# Substitutions in a minibinder against a Dialister FimT family protein

The target was a pilus assembly FimT family protein from Dialister.

Target sequence: MGMAMAVPSLSDWQEERQLDLAAEELASAIREAETEARSETSRYGNVVARTYFFCAQDGDHVSYFTRKGTTTIRPKGSFPENIRGTGNLNLTLRKDGYAVESSKYSMYLRTKDGKYARQIVVAAYTGRVRIVRDA

Starting minibinder: MSDFLMLLLDKATFLIKKVEADPATRHLAPRLKKLRAILEAIKDAGKDESPEGKRIMEAILVMIEKIFDEIERLEAEAAAANGGSHN

Predicted structure:
């Protein structure tokens, strides 16, 4: 087995890998919500339904959901117990892809012991989703 | 408290802060405060999972979406006025 000067334990590598997968899952879920926001779904009357994405710690699990107007369009998703959240995402996504009506644009996912963290950030004017490692 | 009620309370609080910060939209704050008060009453009564509470929350979301549209219009009008400012 090749070893670097400061190799973390195998358990630490697995935890960090699991966190990276969770961050990618969250980013993918946000991008899916942005795709849903761009779809044409509201031609009933004068109000254009927004797409809402919400993610927060919910008991022992981080969970998320997507709503179009008053309708939940994806079942609530969740992460394993060893993935924890700090802050929340509360995105309001317009059909033009802008997130400028959102109230919370970033949150952290972290391992249970706090050794590793990733910040998931959404840009207000582009909707671009970034994962920041040194959060 | 249900996830939907949590979302609505957070949006109402955010919108109140947003509209109060801008003279072009400040007049919308009383309307938003009334909506938040109704949401708080639903929370305090524990009615967020009842059929009546859900109907009220759905109506409030529609009103919030209309307010989002109105904010956009007012901000565009203010931007156009500022772009033609006297200098």
């Amino acid at each position: 087995m090749g070893m670097a000067m400061a190799v973390p334990s195998l358990s630490d590598w697995q935890e960090e890998r699991q966190l990276d997968l969770a961050a990618e899952e969250l980013a993918s879920a946000i991008r899916e919500a942005e795709t849903e926001a761009r779809s044409e779904t509201s031609r009933y009357g004068n109000v254009v339904a927004r797409t809402y994405f919400f993610c927060a710690q919910d008991g022992d699990h981080v969970s998320y959901f997507t709503r179009k107007g008053t309708t939940t369009i994806r079942p609530k998703g969740s992460f394993p117990e060893n993935i924890r959240g700090t802050g929340n995402l509360n995105l309001t996504l317009r059909k033009d892809g802008y997130a400028v009506e959102s109230s919370k644009y970033s949150m952290y996912l972290r391992t249970k012991d706090g050794k590793y963290a990733r910040q998931i950030v959404v840009a207000a004017y582009t909707g671009r989703v970034r994962i920041v490692r040194d959060a | 408290m249900s996830d939907f009620l949590m979302l609505l309370l957070d949006k109402a609080t955010f919108l109140i802060k947003k509209v109060e910060a801008d003279p072009a939209t400040r007049h919308l704050a009383p309307r938003l405060k009334k909506l938040r008060a109704i949401l708080e009453a639903i929370k305090d009564a524990g009615k967020d999972e009842s059929p009546e509470g859900k109907r009220i929350m759905e109506a409030i979301l529609v009103m919030i979406e209309k307010i989002f549209d109105e904010i956009e219009r007012l901000e565009a009008e203010a931007a156009a006025a500022n772009g033609g400012s006297h200098n």

All structures and outcomes here were computed, so each verdict reflects a predicted interface rather than a measurement.

## Helix 1 phenylalanines and helix 3 acids

The first variant, F4K, ranked worse than the starting design, which remained the incumbent. The binder's F4, on helix 1, had rested against target R67. Lysine probably replaced that contact with repulsion between positive charges, although the variant could not be placed reliably on the target.

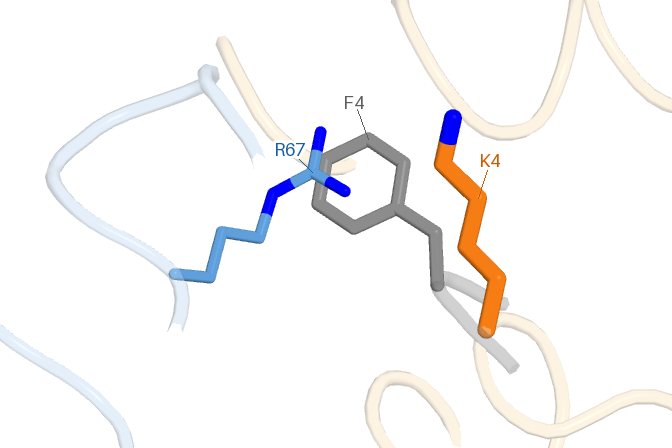
F4K beside target R67, with the old side chain in gray, the new one in orange and target residues in blue. Dashes in these pictures mark polar contacts in a single prediction; only those that persist from model to model count as bonds in the text.

Combining F14S on helix 1 with D69W on helix 3 reduced predicted binding. F14 had covered target loop residues S102 and S103, and D69 had formed a salt bridge with target R50. No dependable binding mode emerged, and losing either the ring or the charge could have been responsible.

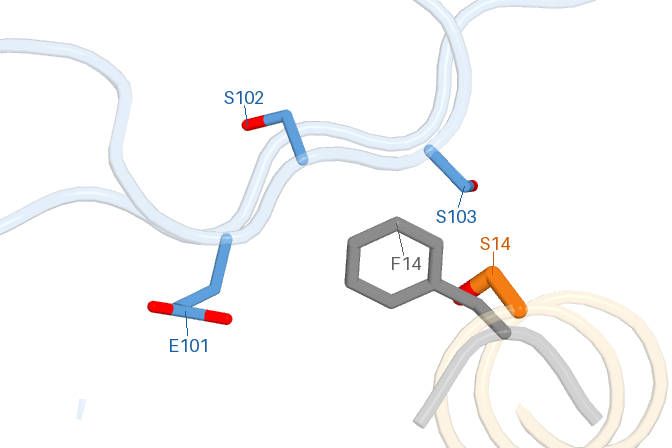
F14S near target E101, S102 and S103.

E58N, on helix 3, was predicted to be neutral and was not kept. Asparagine preserved the contact with target T70 and added a hydrogen bond to target R67, while binder D3 and L7 also picked up contacts. Why these additions brought no benefit was unclear.

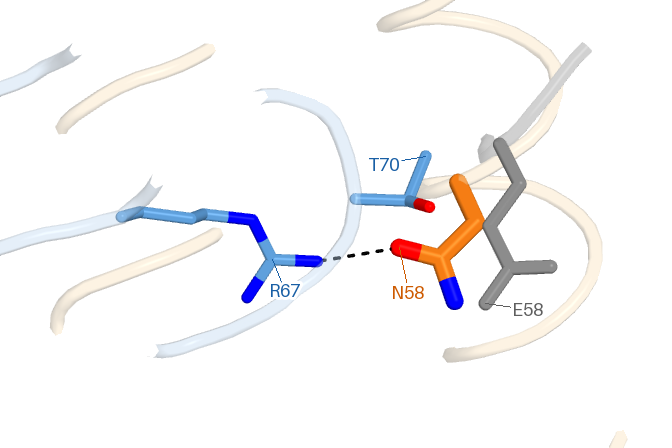
E58N with target R67 and T70.

## Around target R50 and Y52

The helix 3 pair E65I and F68H was predicted to be strongly deleterious. E65 had hydrogen-bonded to target Y52 and the backbone of target R50, which an isoleucine side chain cannot do. F68 had leaned on target T92 and E101, and histidine offered less nonpolar surface. The resulting complex was uncertain, and the two effects could not be separated.

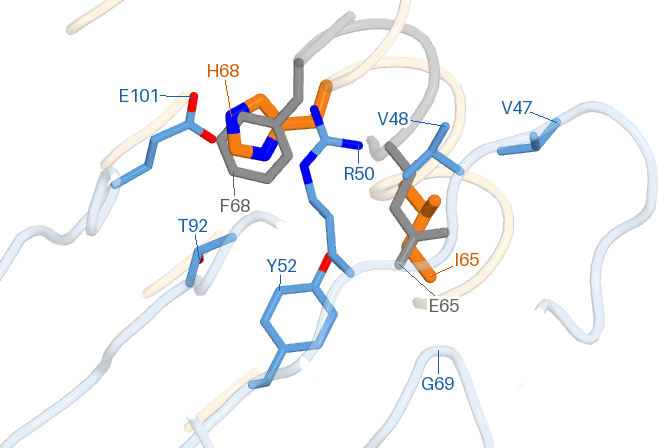
E65I and F68H among target residues including R50, Y52, T92 and E101.

F4E with F68R also ranked far worse, leaving no convincing arrangement of the chains. Both substitutions turned an interface ring into a charged group. Glutamate might have complemented target R67, and arginine target E101, but any such attraction apparently failed to offset the lost aromatic contacts.

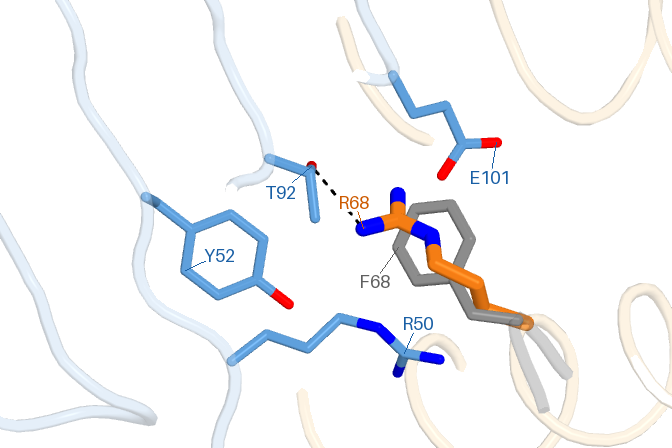
F68R with target R50, Y52, T92 and E101.

M6R with F68M improved predicted binding and became the incumbent. On helix 1, M6 had only grazed target F54, whereas arginine lay against that ring, hydrogen-bonded to the target's Q57 backbone and formed a salt bridge with its D58. The flexible M68 met target R50 in place of T92 and E101, and binder L7 gained contacts with target F54 and N90. Either substitution could have supplied the benefit.

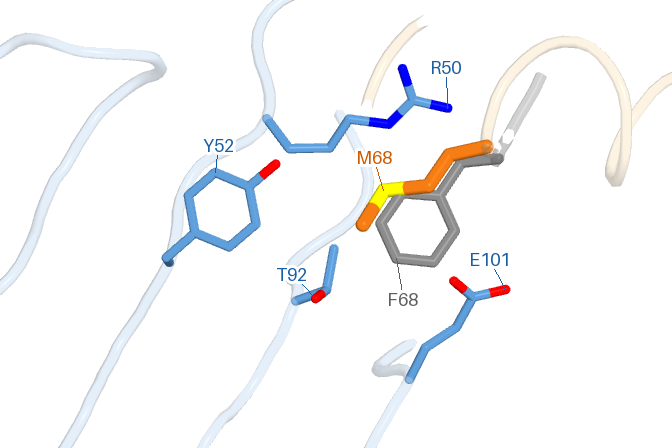
F68M amid target R50, Y52, T92 and E101.

Against this new incumbent, D3W with E65H was predicted to destabilize the complex. Tryptophan, on helix 1, spread over target A56, D58, F65 and K76 but gave up D3's salt bridge to K76. Binder F4, R6 and L7 each lost a contact, perhaps displaced by its bulk. H65 still touched target Y52, but without glutamate's hydrogen bonds to Y52 and R50.

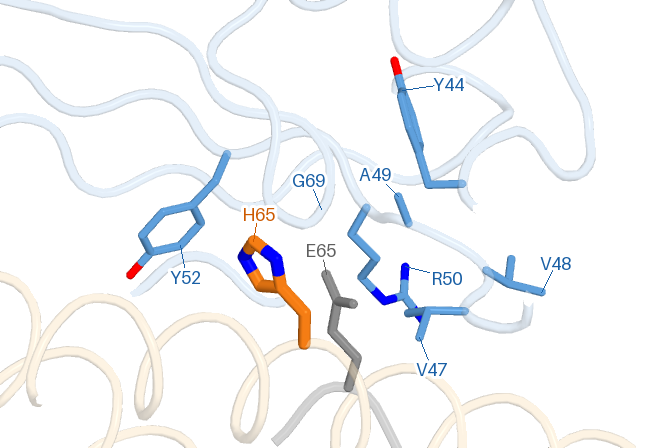
E65H and its target neighbors, including A49, R50 and Y52.

Predicted binding fell sharply with V62P and E65Q, and the binder's position became uncertain. V62 had touched target Y44, and a proline there may have distorted helix 3. Glutamine could also have weakened the hydrogen bonds made by the charged E65.

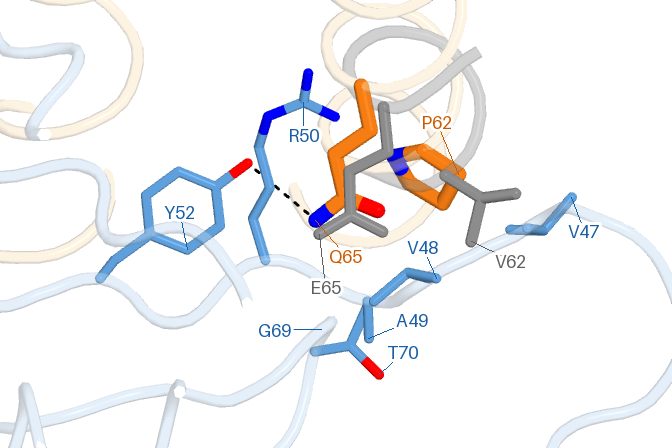
V62P and E65Q near target residues including V47, A49, R50 and Y52.

## Helix 1 along the target strands

L7Y ranked far worse than the incumbent. Leucine had nestled against the target strand residues F54 and F65, with its backbone hydrogen-bonded to target N90. The tyrosine variant gave no trustworthy structure, but one plausible cost was burying a hydroxyl in this nonpolar patch without a partner.

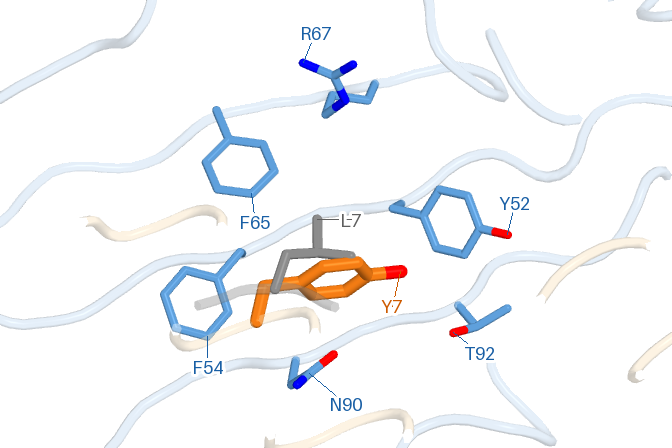
L7Y among target residues including Y52, F54, F65 and N90.

D3L was predicted to be beneficial and was carried forward alongside M6R and F68M. Aspartate had paired with target K76, but it also sat near the like charge of target D58. Leucine fitted against target F54, D58, S63, F65 and K76. Broader nonpolar contact and relief from repulsion probably outweighed the lost ion pair. Elsewhere, binder E58 gained a salt bridge to target R67.

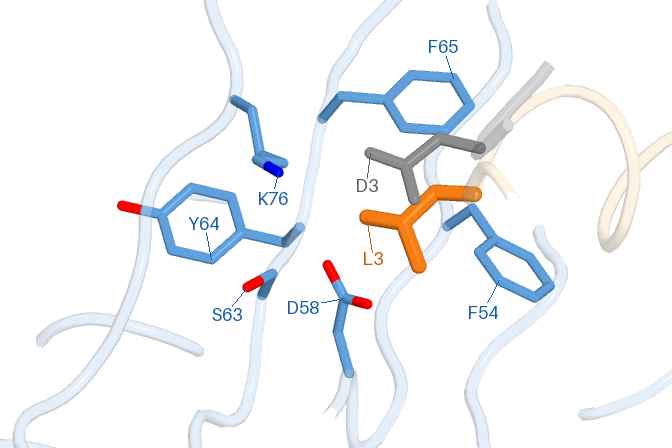
D3L with target F54, D58, S63, Y64, F65 and K76.

F4L with D10N left predicted binding essentially unchanged, so the incumbent stood. Leucine maintained the contact with target R67, suggesting that position 4 did not need a ring. N10 lost aspartate's hydrogen bonds to target N90 and S103 and only brushed the surface. Those bonds may have mattered little, or new contacts from binder K11 and M68 to target T92 may have compensated.

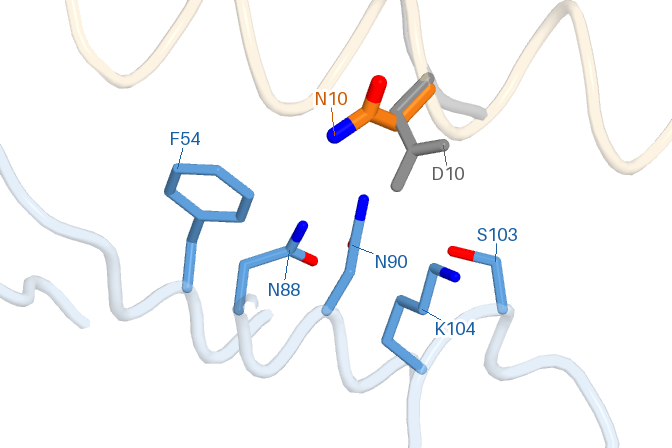
D10N near target F54, N88, N90, S103 and K104.

## Binder positions 3 and 68

L3T was predicted to be deleterious. Threonine still reached target F54, D58 and F65, but no longer S63 or K76. Being shorter and more polar, it probably filled the site less well than leucine.

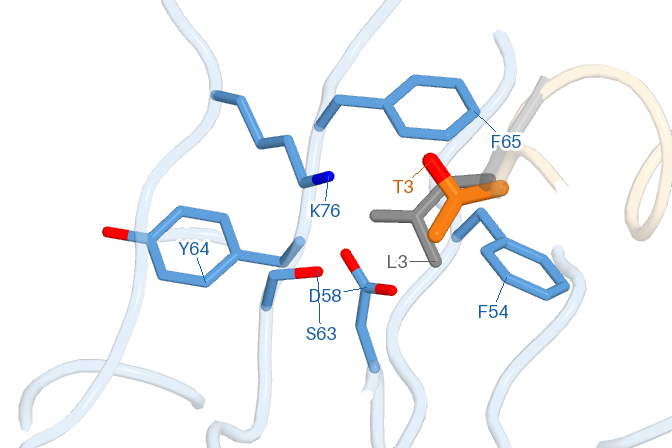
L3T beside target F54, D58, S63, Y64, F65 and K76.

M68P ranked worse as well. Proline touched target E101 instead of R50, while binder F14 lost its contact with E101 and binder E72 lost its salt bridge to R50. Proline lacks the backbone NH used in helical hydrogen bonding, so a disturbance of helix 3 could explain these wider losses.

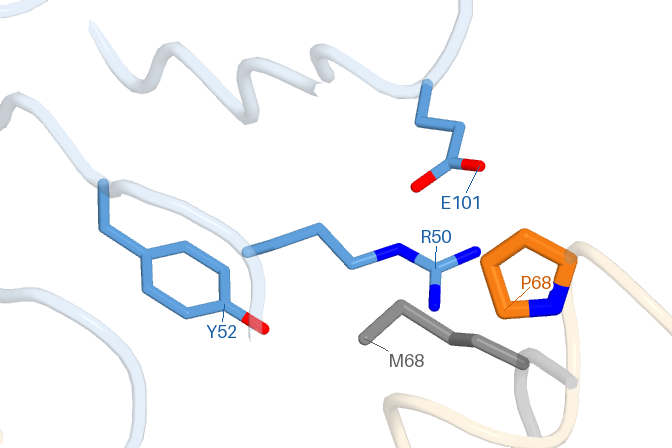
M68P with target R50, Y52 and E101.

With L3Y, predicted binding was greatly reduced. Tyrosine kept the contacts with target F54, F65 and K76 but lost D58 and S63, and binder D10 lost its hydrogen bond to target S103. The rigid ring may have fitted poorly, though these changes did not fully explain so large a drop.

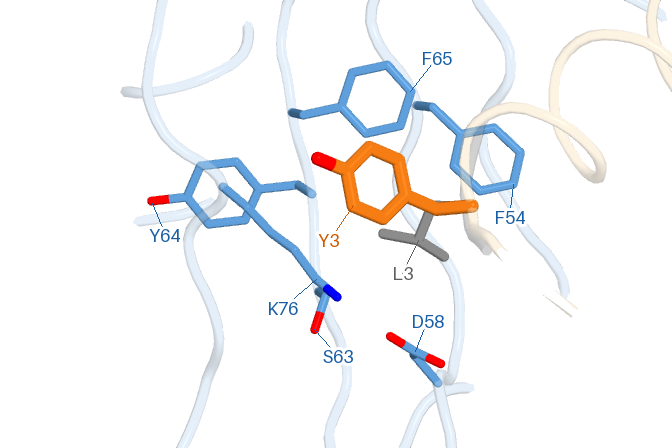
L3Y amid target F54, D58, S63, Y64, F65 and K76.

## Facing target Y52 and F54

E65R with E75D was predicted to destabilize the complex severely, and no reliable binding geometry was obtained. E75, further along helix 3, had made no consistent target contact, so E65R was the likelier cause, though it was not tested alone. Arginine would bring a long, positive side chain to where glutamate had hydrogen-bonded with target Y52 and the R50 backbone.

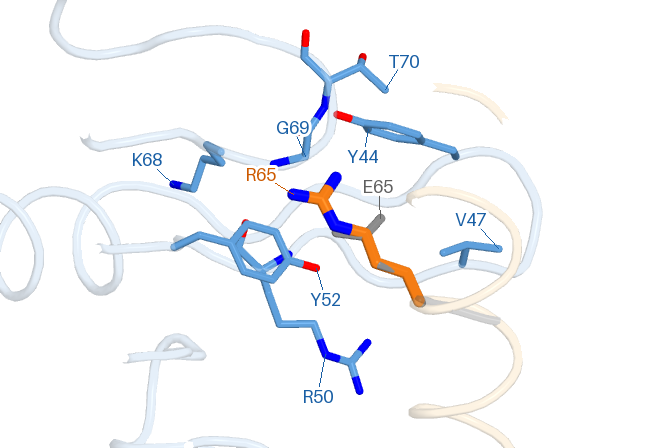
E65R laid onto the earlier design's pose, near target residues including Y44, R50, Y52 and K68.

R6M with L7F ranked far better and became the incumbent. The restored methionine lay against target F54 and D58, giving up arginine's hydrogen bond to the target's Q57 backbone. F7 retained leucine's contacts with target Y52, F54 and F65, reached N90 and hydrogen-bonded to it through the binder backbone. Binder D10 and K11 gained hydrogen bonds to target N88 and the N90 backbone, respectively, while binder E65 lost its bond to the R50 backbone.

Phenylalanine plausibly filled the aromatic patch without the burden of tyrosine's hydroxyl. However, L7Y had been tried in a different background, and no variant separated L7F from R6M.

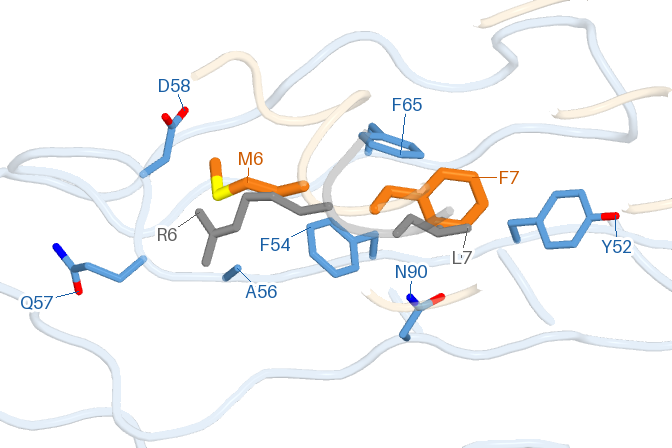
L7F and R6M with target residues including Y52, F54, Q57, D58, F65 and N90.

## The whole interface

The best design carried D3L, L7F and F68M relative to the start. It ranked far better than the starting design, and its interface was predicted with confidence.

Final minibinder: MSLFLMFLLDKATFLIKKVEADPATRHLAPRLKKLRAILEAIKDAGKDESPEGKRIMEAILVMIEKIMDEIERLEAEAAAANGGSHN

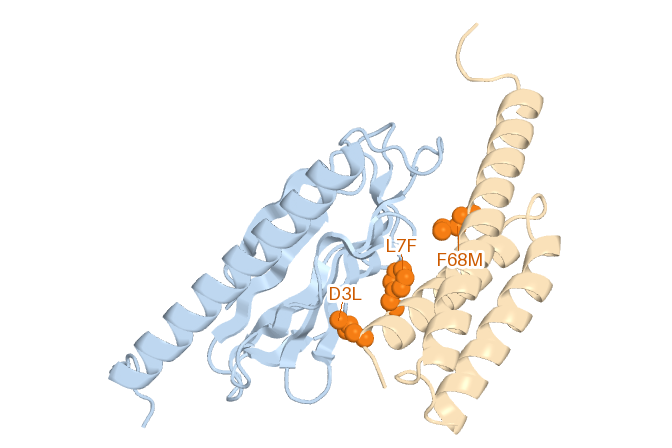
The whole final complex, with the target in pale blue, the binder in pale orange and side chains that differ from the start as orange spheres.

The predictions favored a nonpolar face on helix 1 covering target Y52, F54 and F65. Leucine did best at binder position 3, and phenylalanine at 7 did best in company with methionine at 6. Position 4 appeared to accept phenylalanine or leucine against target R67. Further along, binder D10 and K11 supplied hydrogen bonds around target N90, although D10 seemed replaceable, and binder F14 covered the target loop from E101 to S103.

On helix 3, the favored design kept E65 hydrogen-bonded to target Y52, flanked by the nonpolar L61 and M68. Binder E58, D69 and E72 provided negative partners for the target's R67, R50 and R94. Every variant that replaced E65 ranked worse or far worse, though each also carried a second substitution.

The predictions argued against lysine at position 4, aspartate or threonine at 3, tyrosine at 3 or 7, and proline in the interface stretch of helix 3.